Minibinder variants against a bacterial cupin type-2 domain protein

A helical methionine, flanked by an arginine and a glutamate, stands out in the largely charged site on this bacterial cupin type-2 domain-containing protein. A 75-residue minibinder meets the site with two helices and their adjoining loops. All structures and binding effects described here are computed predictions, not experimental results.

Target sequence: MLTRTLSDCEEFVAGDHTVLRELLHPDKQAAKVGYSLAHGKLAAGRRSKWHVLKSSEVYYFIAGEGTFAIDGERCSVTAGSMVYVPPGAKQSLENTGTGDVEFLCLVDPAWRMEDESILE

Starting binder: SEEERALRELMAAARAVLERYKAMPEMTIRQVGYARNIAREIFRGKLTDQNRGLYEEFMRFVERRLREAEAAEAQ

That methionine is target Met113, and binder Tyr21, Met24, Met27 and Gln31 gather around it. The binder's first helix also reaches target Asp27 and Glu114, while its second crosses target Phe12, Glu22, Lys28 and Glu10. Each variant is made from and compared with the reference, the best design so far. Mutations always refer to the binder.

In the R30K variant, the binder's predicted hold on the target is far weaker. Arg30, on the binder's second helix, rests against target Ala14, and with lysine the binder has no reliably modelled position. The charge is preserved, so arginine's shape or hydrogen bonding may matter, but its modest contact does not explain so large a loss.

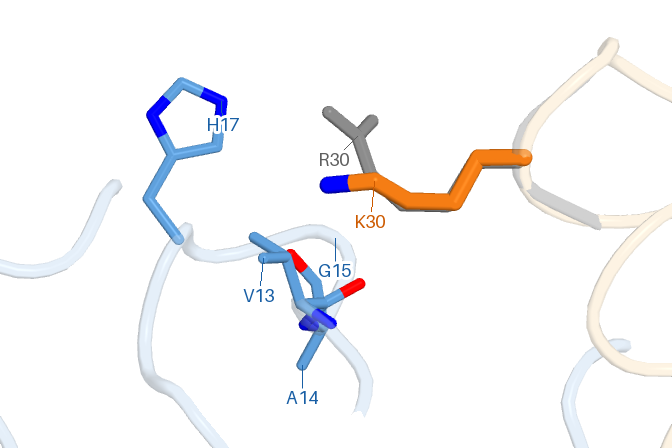
R30K overlaid on the reference pose, with the old side chain gray, the new one orange, and target Val13, Ala14, Gly15 and His17 blue. These views use one predicted model apiece and draw its polar contacts as dashes; the text counts only contacts that most of the models share.

Carrying V17K/N37W, the binder is expected to interact far more weakly than the reference does. Binder Val17, on the first helix, lies against target Asp27, and binder Asn37, on the second, against target Glu10. No dependable complex emerges after the change. Either a long charged chain or a bulky indole could crowd the interface, and their effects cannot be separated.

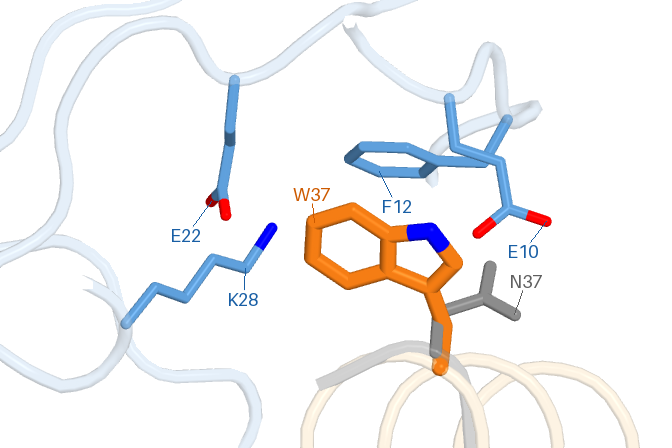
N37W overlaid on the reference pose, with target Glu10, Phe12, Glu22 and Lys28.

M24V is likely an improvement in modelled binding. Met24, in the loop between the binder's helices, touches target Met113 and Glu114, whereas valine makes no consistent contact here. Elsewhere, binder Arg30 gains target Val13 and Gly15, binder Asn37 hydrogen-bonds to the backbone of target Glu10, and binder Tyr34 loses target Met113. The smaller residue may let the second helix settle more favorably. This variant becomes the reference.

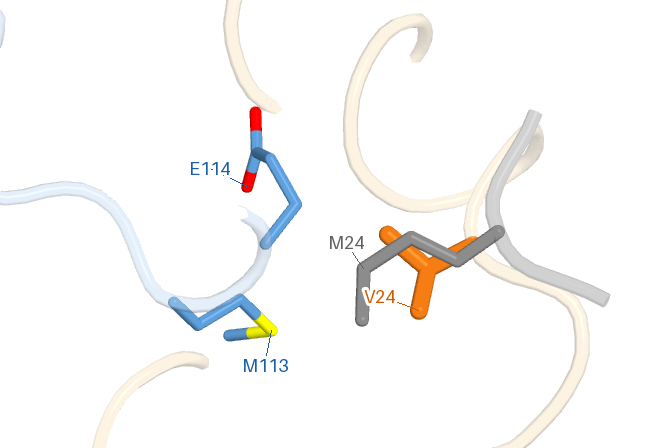
M24V beside target Met113 and Glu114.

Consider R20H. Relative to the reference, predicted affinity is sharply lowered. Arg20, on the binder's first helix, forms salt bridges with target Asp27 and Glu114, despite lying against the like-charged target Arg112. With histidine, the binder's placement is uncertain. A short, mostly neutral ring probably cannot span the two acids.

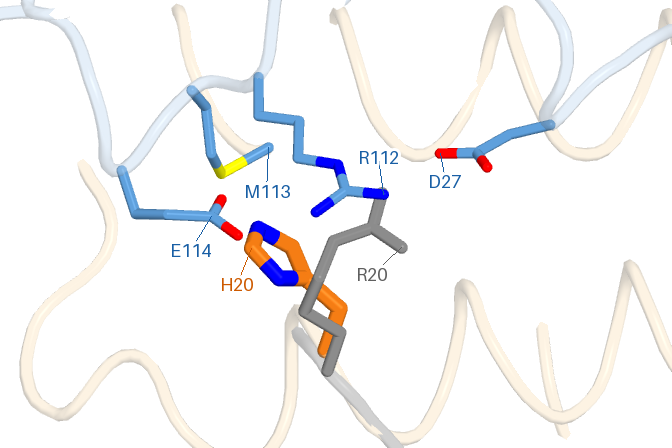
R20H overlaid on the reference pose, with target Asp27, Arg112, Met113 and Glu114.

Computed binding by the E41D variant trails far behind that of the reference. From the second helix, binder Glu41 pairs with target Arg4 and Lys28 and hydrogen-bonds to the backbone of target Glu10. The variant yields no trustworthy arrangement. Aspartate keeps the charge but is one carbon shorter, which suggests that reach matters, although its lower helix propensity may contribute.

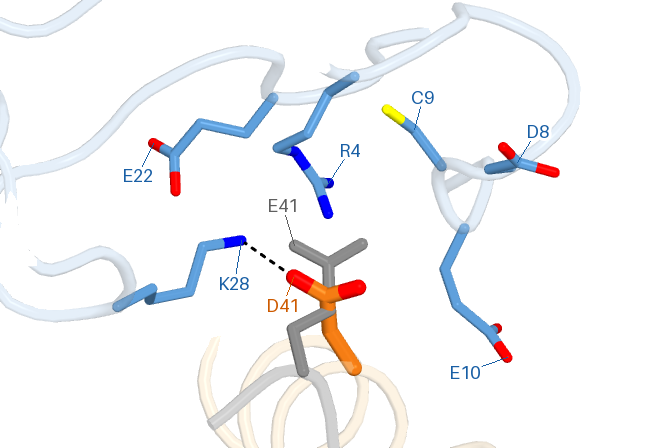
E41D among target Arg4, Asp8, Cys9, Glu10, Glu22 and Lys28.

In the A16E/N37H variant, the modelled hold on the target is much weaker. Binder Ala16, on the first helix, has no lasting target contact. Binder Asn37 lies against target Phe12 and hydrogen-bonds to target Lys28 and the Glu10 backbone. The variant does not dock convincingly. Disturbing that small polar network is a plausible cause, but the added glutamate cannot be excluded.

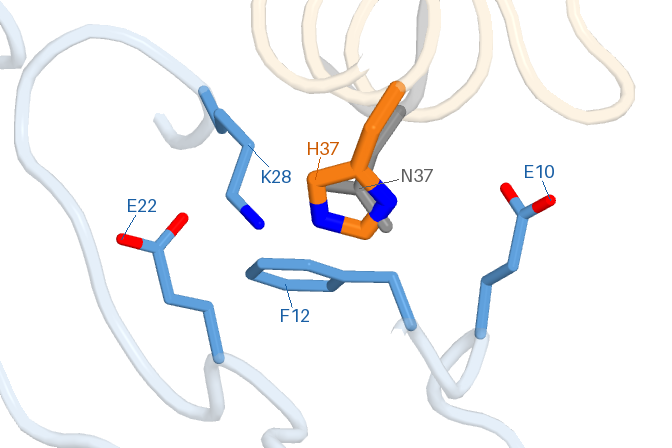
N37H with target Glu10, Phe12, Glu22 and Lys28.

Carrying R20Y, the binder forms a predicted interaction far weaker than that of the reference. Tyrosine offers bulk and a hydroxyl but no positive charge for target Asp27 and Glu114, and no clear binding mode remains. Size alone apparently cannot replace the salt bridges.

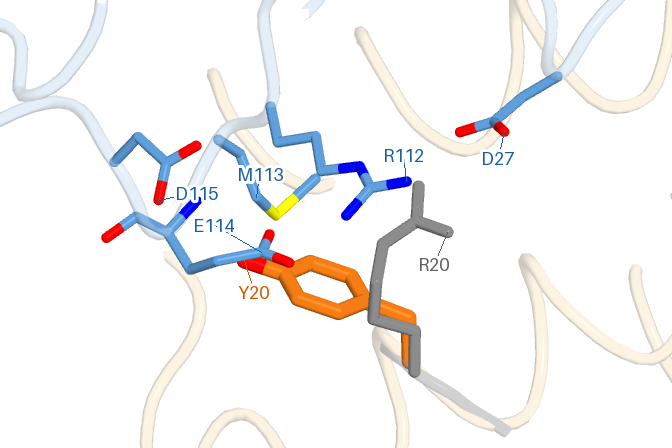
R20Y overlaid on the reference pose, with target Asp27, Arg112, Met113, Glu114 and Asp115.

R40K is predicted to be a setback. Arg40, on the binder's second helix, forms a salt bridge with target Glu10, while lysine finds no steady partner. Binder Glu41 also loses its salt bridge to target Lys28, and binder Arg30 leaves target Val13. New packing, of binder Glu41 on target Glu10 and binder Ile42 on target Lys28, does not appear to compensate. Arginine's longer, forked side chain probably holds the acid better.

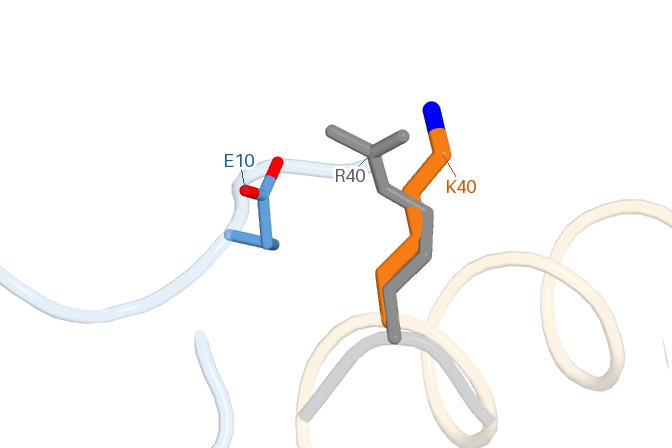
R40K beside target Glu10.

Consider R44E. Expected affinity falls far below that of the reference. Arg44, in the loop after the binder's second helix, hydrogen-bonds to the backbone of target Asp8 but sits near the positive target Arg4. Reversing the charge could relieve that repulsion, yet the complex becomes poorly defined. Glutamate cannot donate the hydrogen bond and may be repelled by nearby target acids.

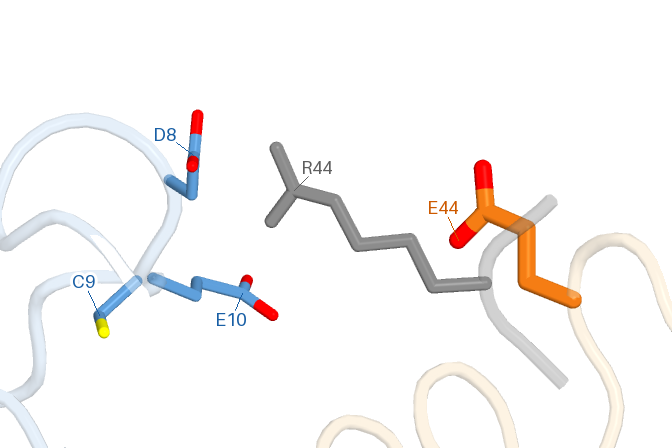
R44E with target Asp8, Cys9 and Glu10.

Predicted binding by the R44K variant falls far short of the reference. Lysine keeps the positive charge, but the binder again lacks a reliable placement. Together with the glutamate result, this suggests that what counts is arginine's geometry, perhaps its reach to the backbone of target Asp8.

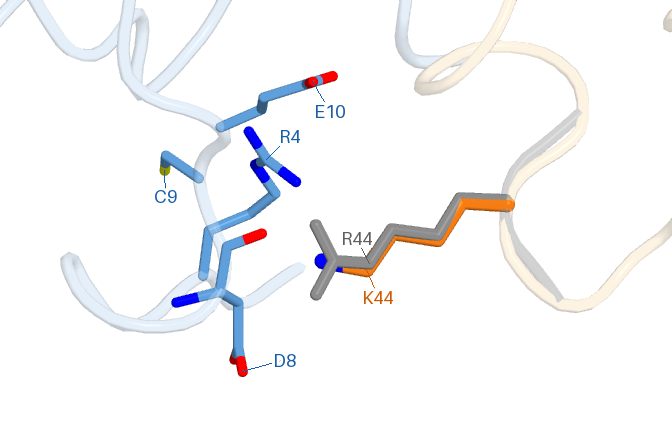
R44K overlaid on the reference pose, with target Arg4, Asp8, Cys9 and Glu10.

In the N37Q variant, the computed hold on the target is far weaker. Glutamine retains the amide that binder Asn37 presents to target Lys28 and the Glu10 backbone, but moves it one carbon outward, and no credible interface results. As a single mutation, it points to a tight spacing requirement beside target Phe12.

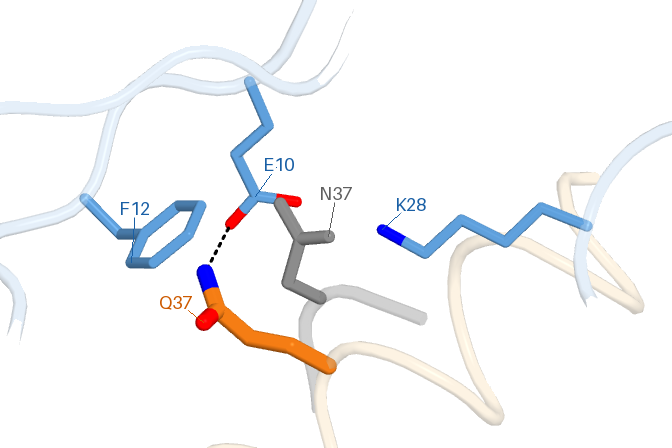
N37Q with target Glu10, Phe12 and Lys28.

Carrying M27P/N37Y, the binder is predicted to interact much more weakly than the reference does. Proline replaces a loop methionine that touches target Met113, and tyrosine puts a large ring where asparagine bonds to target Lys28 and Glu10. The new contacts cannot be assigned with confidence. Given N37Q, tyrosine could suffice to explain the loss, though proline may also distort the loop.

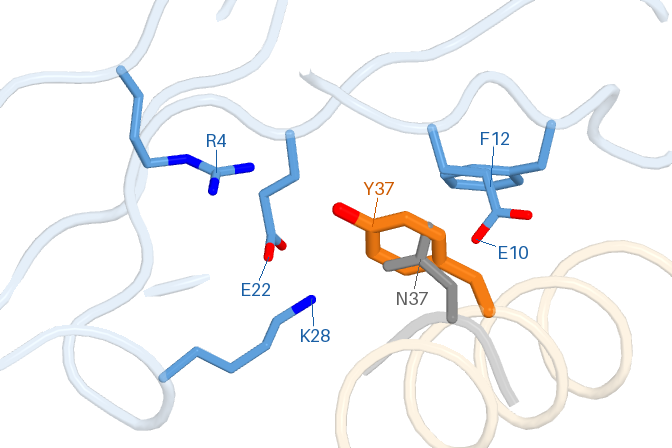
N37Y among target Arg4, Glu10, Phe12, Glu22 and Lys28.

Y21M/N37E is likely a large setback for modelled binding. The first helix gives up an aromatic contact with target Met113, and the second acquires a negative charge near target Glu10, leaving the binder's position unresolved. Glutamate's length and charge could both be unwelcome, but neither mutation is tested alone.

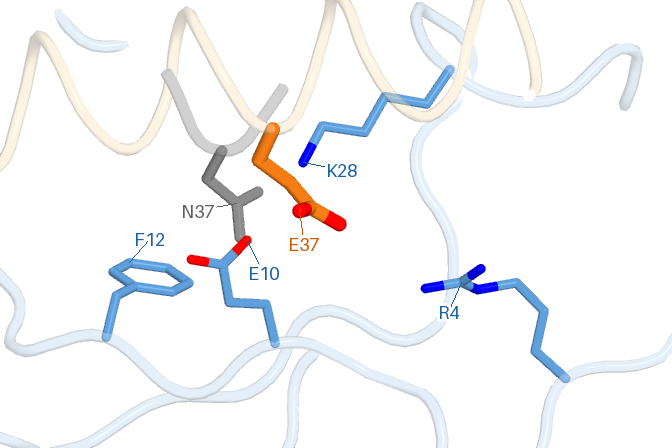
N37E with target Arg4, Glu10, Phe12 and Lys28.

Consider R30Q. Relative to the reference, predicted affinity is raised. Glutamine keeps arginine's packing against target Val13, Ala14, Gly15 and His17 while dropping its hydrogen bond to His17, and binder Glu41 gains packing on target Glu10. A neutral amide may suit this largely uncharged patch, although the contacts do not explain why lysine fares so poorly in the starting background. R30Q joins M24V in the reference.

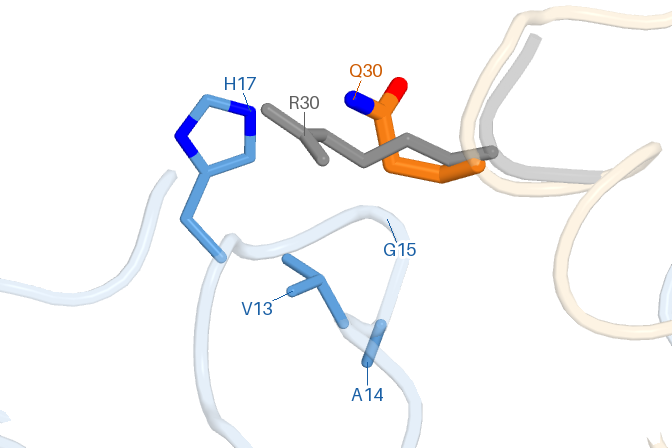
R30Q against target Val13, Ala14, Gly15 and His17.

Modelled binding by the R20N/A35L variant lags far behind the reference. Asparagine is short and neutral, unable to reproduce the salt bridges to target Asp27 and Glu114. Binder Ala35, on the second helix, only grazes target Met113, and leucine may be too large there. No well-defined complex is available to distinguish these explanations.

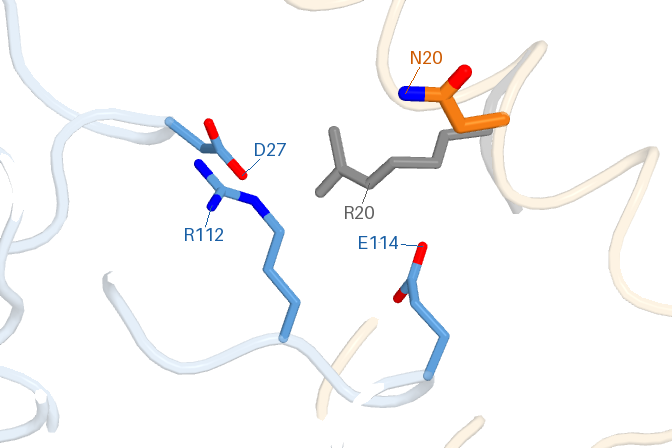
R20N overlaid on the reference pose, with target Asp27, Arg112 and Glu114.

In the A13R/I38T variant, the binder's predicted hold is stronger. Binder Ala13, on the first helix, has no regular partner, whereas arginine lies against target Asp27 and hydrogen-bonds to its backbone. On the second helix, threonine keeps isoleucine's contact with target Lys28. Binder Arg20 and Tyr34 gain packing on target Arg112 and Lys28, respectively, while binder Glu41 loses its contacts with target Glu10 and its salt bridge to target Lys28. The new backbone bond and a more polar neighbor for the lysine could each help, so the credit belongs to the pair. Both mutations enter the reference.

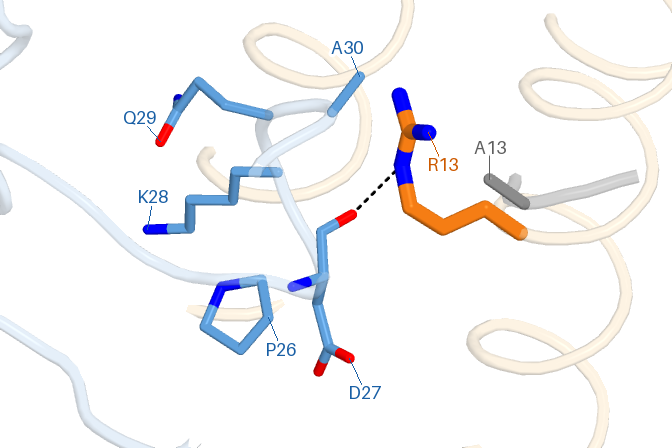
A13R beside target Pro26, Asp27, Lys28, Gln29 and Ala30.

Carrying R20Q/A35G, the binder forms an interaction computed to be weaker than that of the reference. Binder Gln20 merely brushes target Asp27 and Arg112, with the salt bridges gone, and glycine gives up alanine's faint contact with target Met113. The lost charge fits the other results at binder position 20, though glycine may also loosen the helix. Neither mutation is kept.

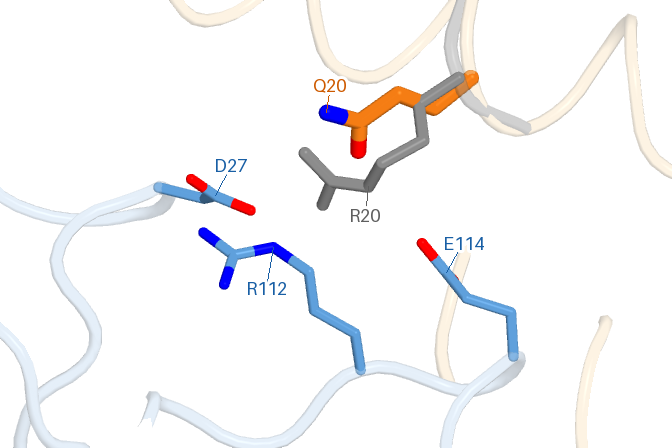
R20Q with target Asp27, Arg112 and Glu114.

The best design overall carries A13R/M24V/R30Q/I38T. It is predicted to bind far better than the starting binder, and its interface is modelled with confidence.

Final binder: SEEERALRELMARARAVLERYKAVPEMTIQQVGYARNTAREIFRGKLTDQNRGLYEEFMRFVERRLREAEAAEAQ

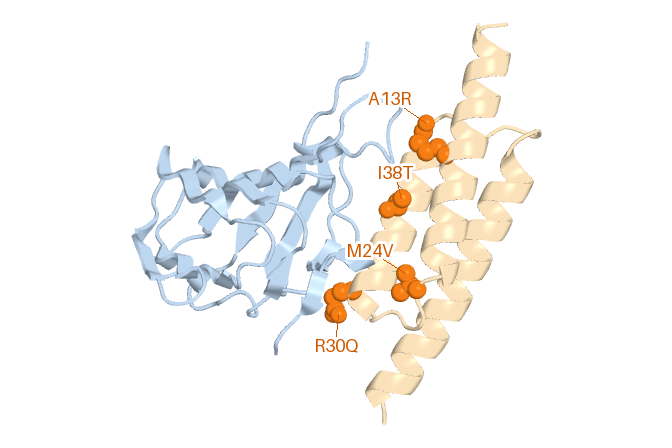
The final complex, with the target pale blue, the binder pale orange and the side chains that differ from the start as orange spheres.

Against this target, the predictions favor polar side chains of the appropriate length as well as charge. On the binder's first helix, that means Arg20 between target Asp27 and Glu114. Along the second helix and the following loop, it means Asn37 beside target Phe12 and Lys28, Arg40 for target Glu10, Glu41 for target Arg4, and Arg44 for the backbone of target Asp8. Binder Arg13, at the backbone of target Asp27, is favored together with Thr38, against target Lys28.

For packing, the predictions favor a neutral binder Gln30 over target Val13 to Gly15 and a compact binder Val24, which in the final design joins Tyr21, Met27 and Gln31 around target Met113. Binder Tyr34 lies against target Phe12, Lys28 and Trp111 and hydrogen-bonds to target Glu22, though no variant tests it. The binder changes to avoid, on these predictions, are removing the charge at position 20, enlarging residue 37, shortening Glu41, reversing the charge at 44, and treating lysine as a stand-in for arginine at 30, 40 or 44.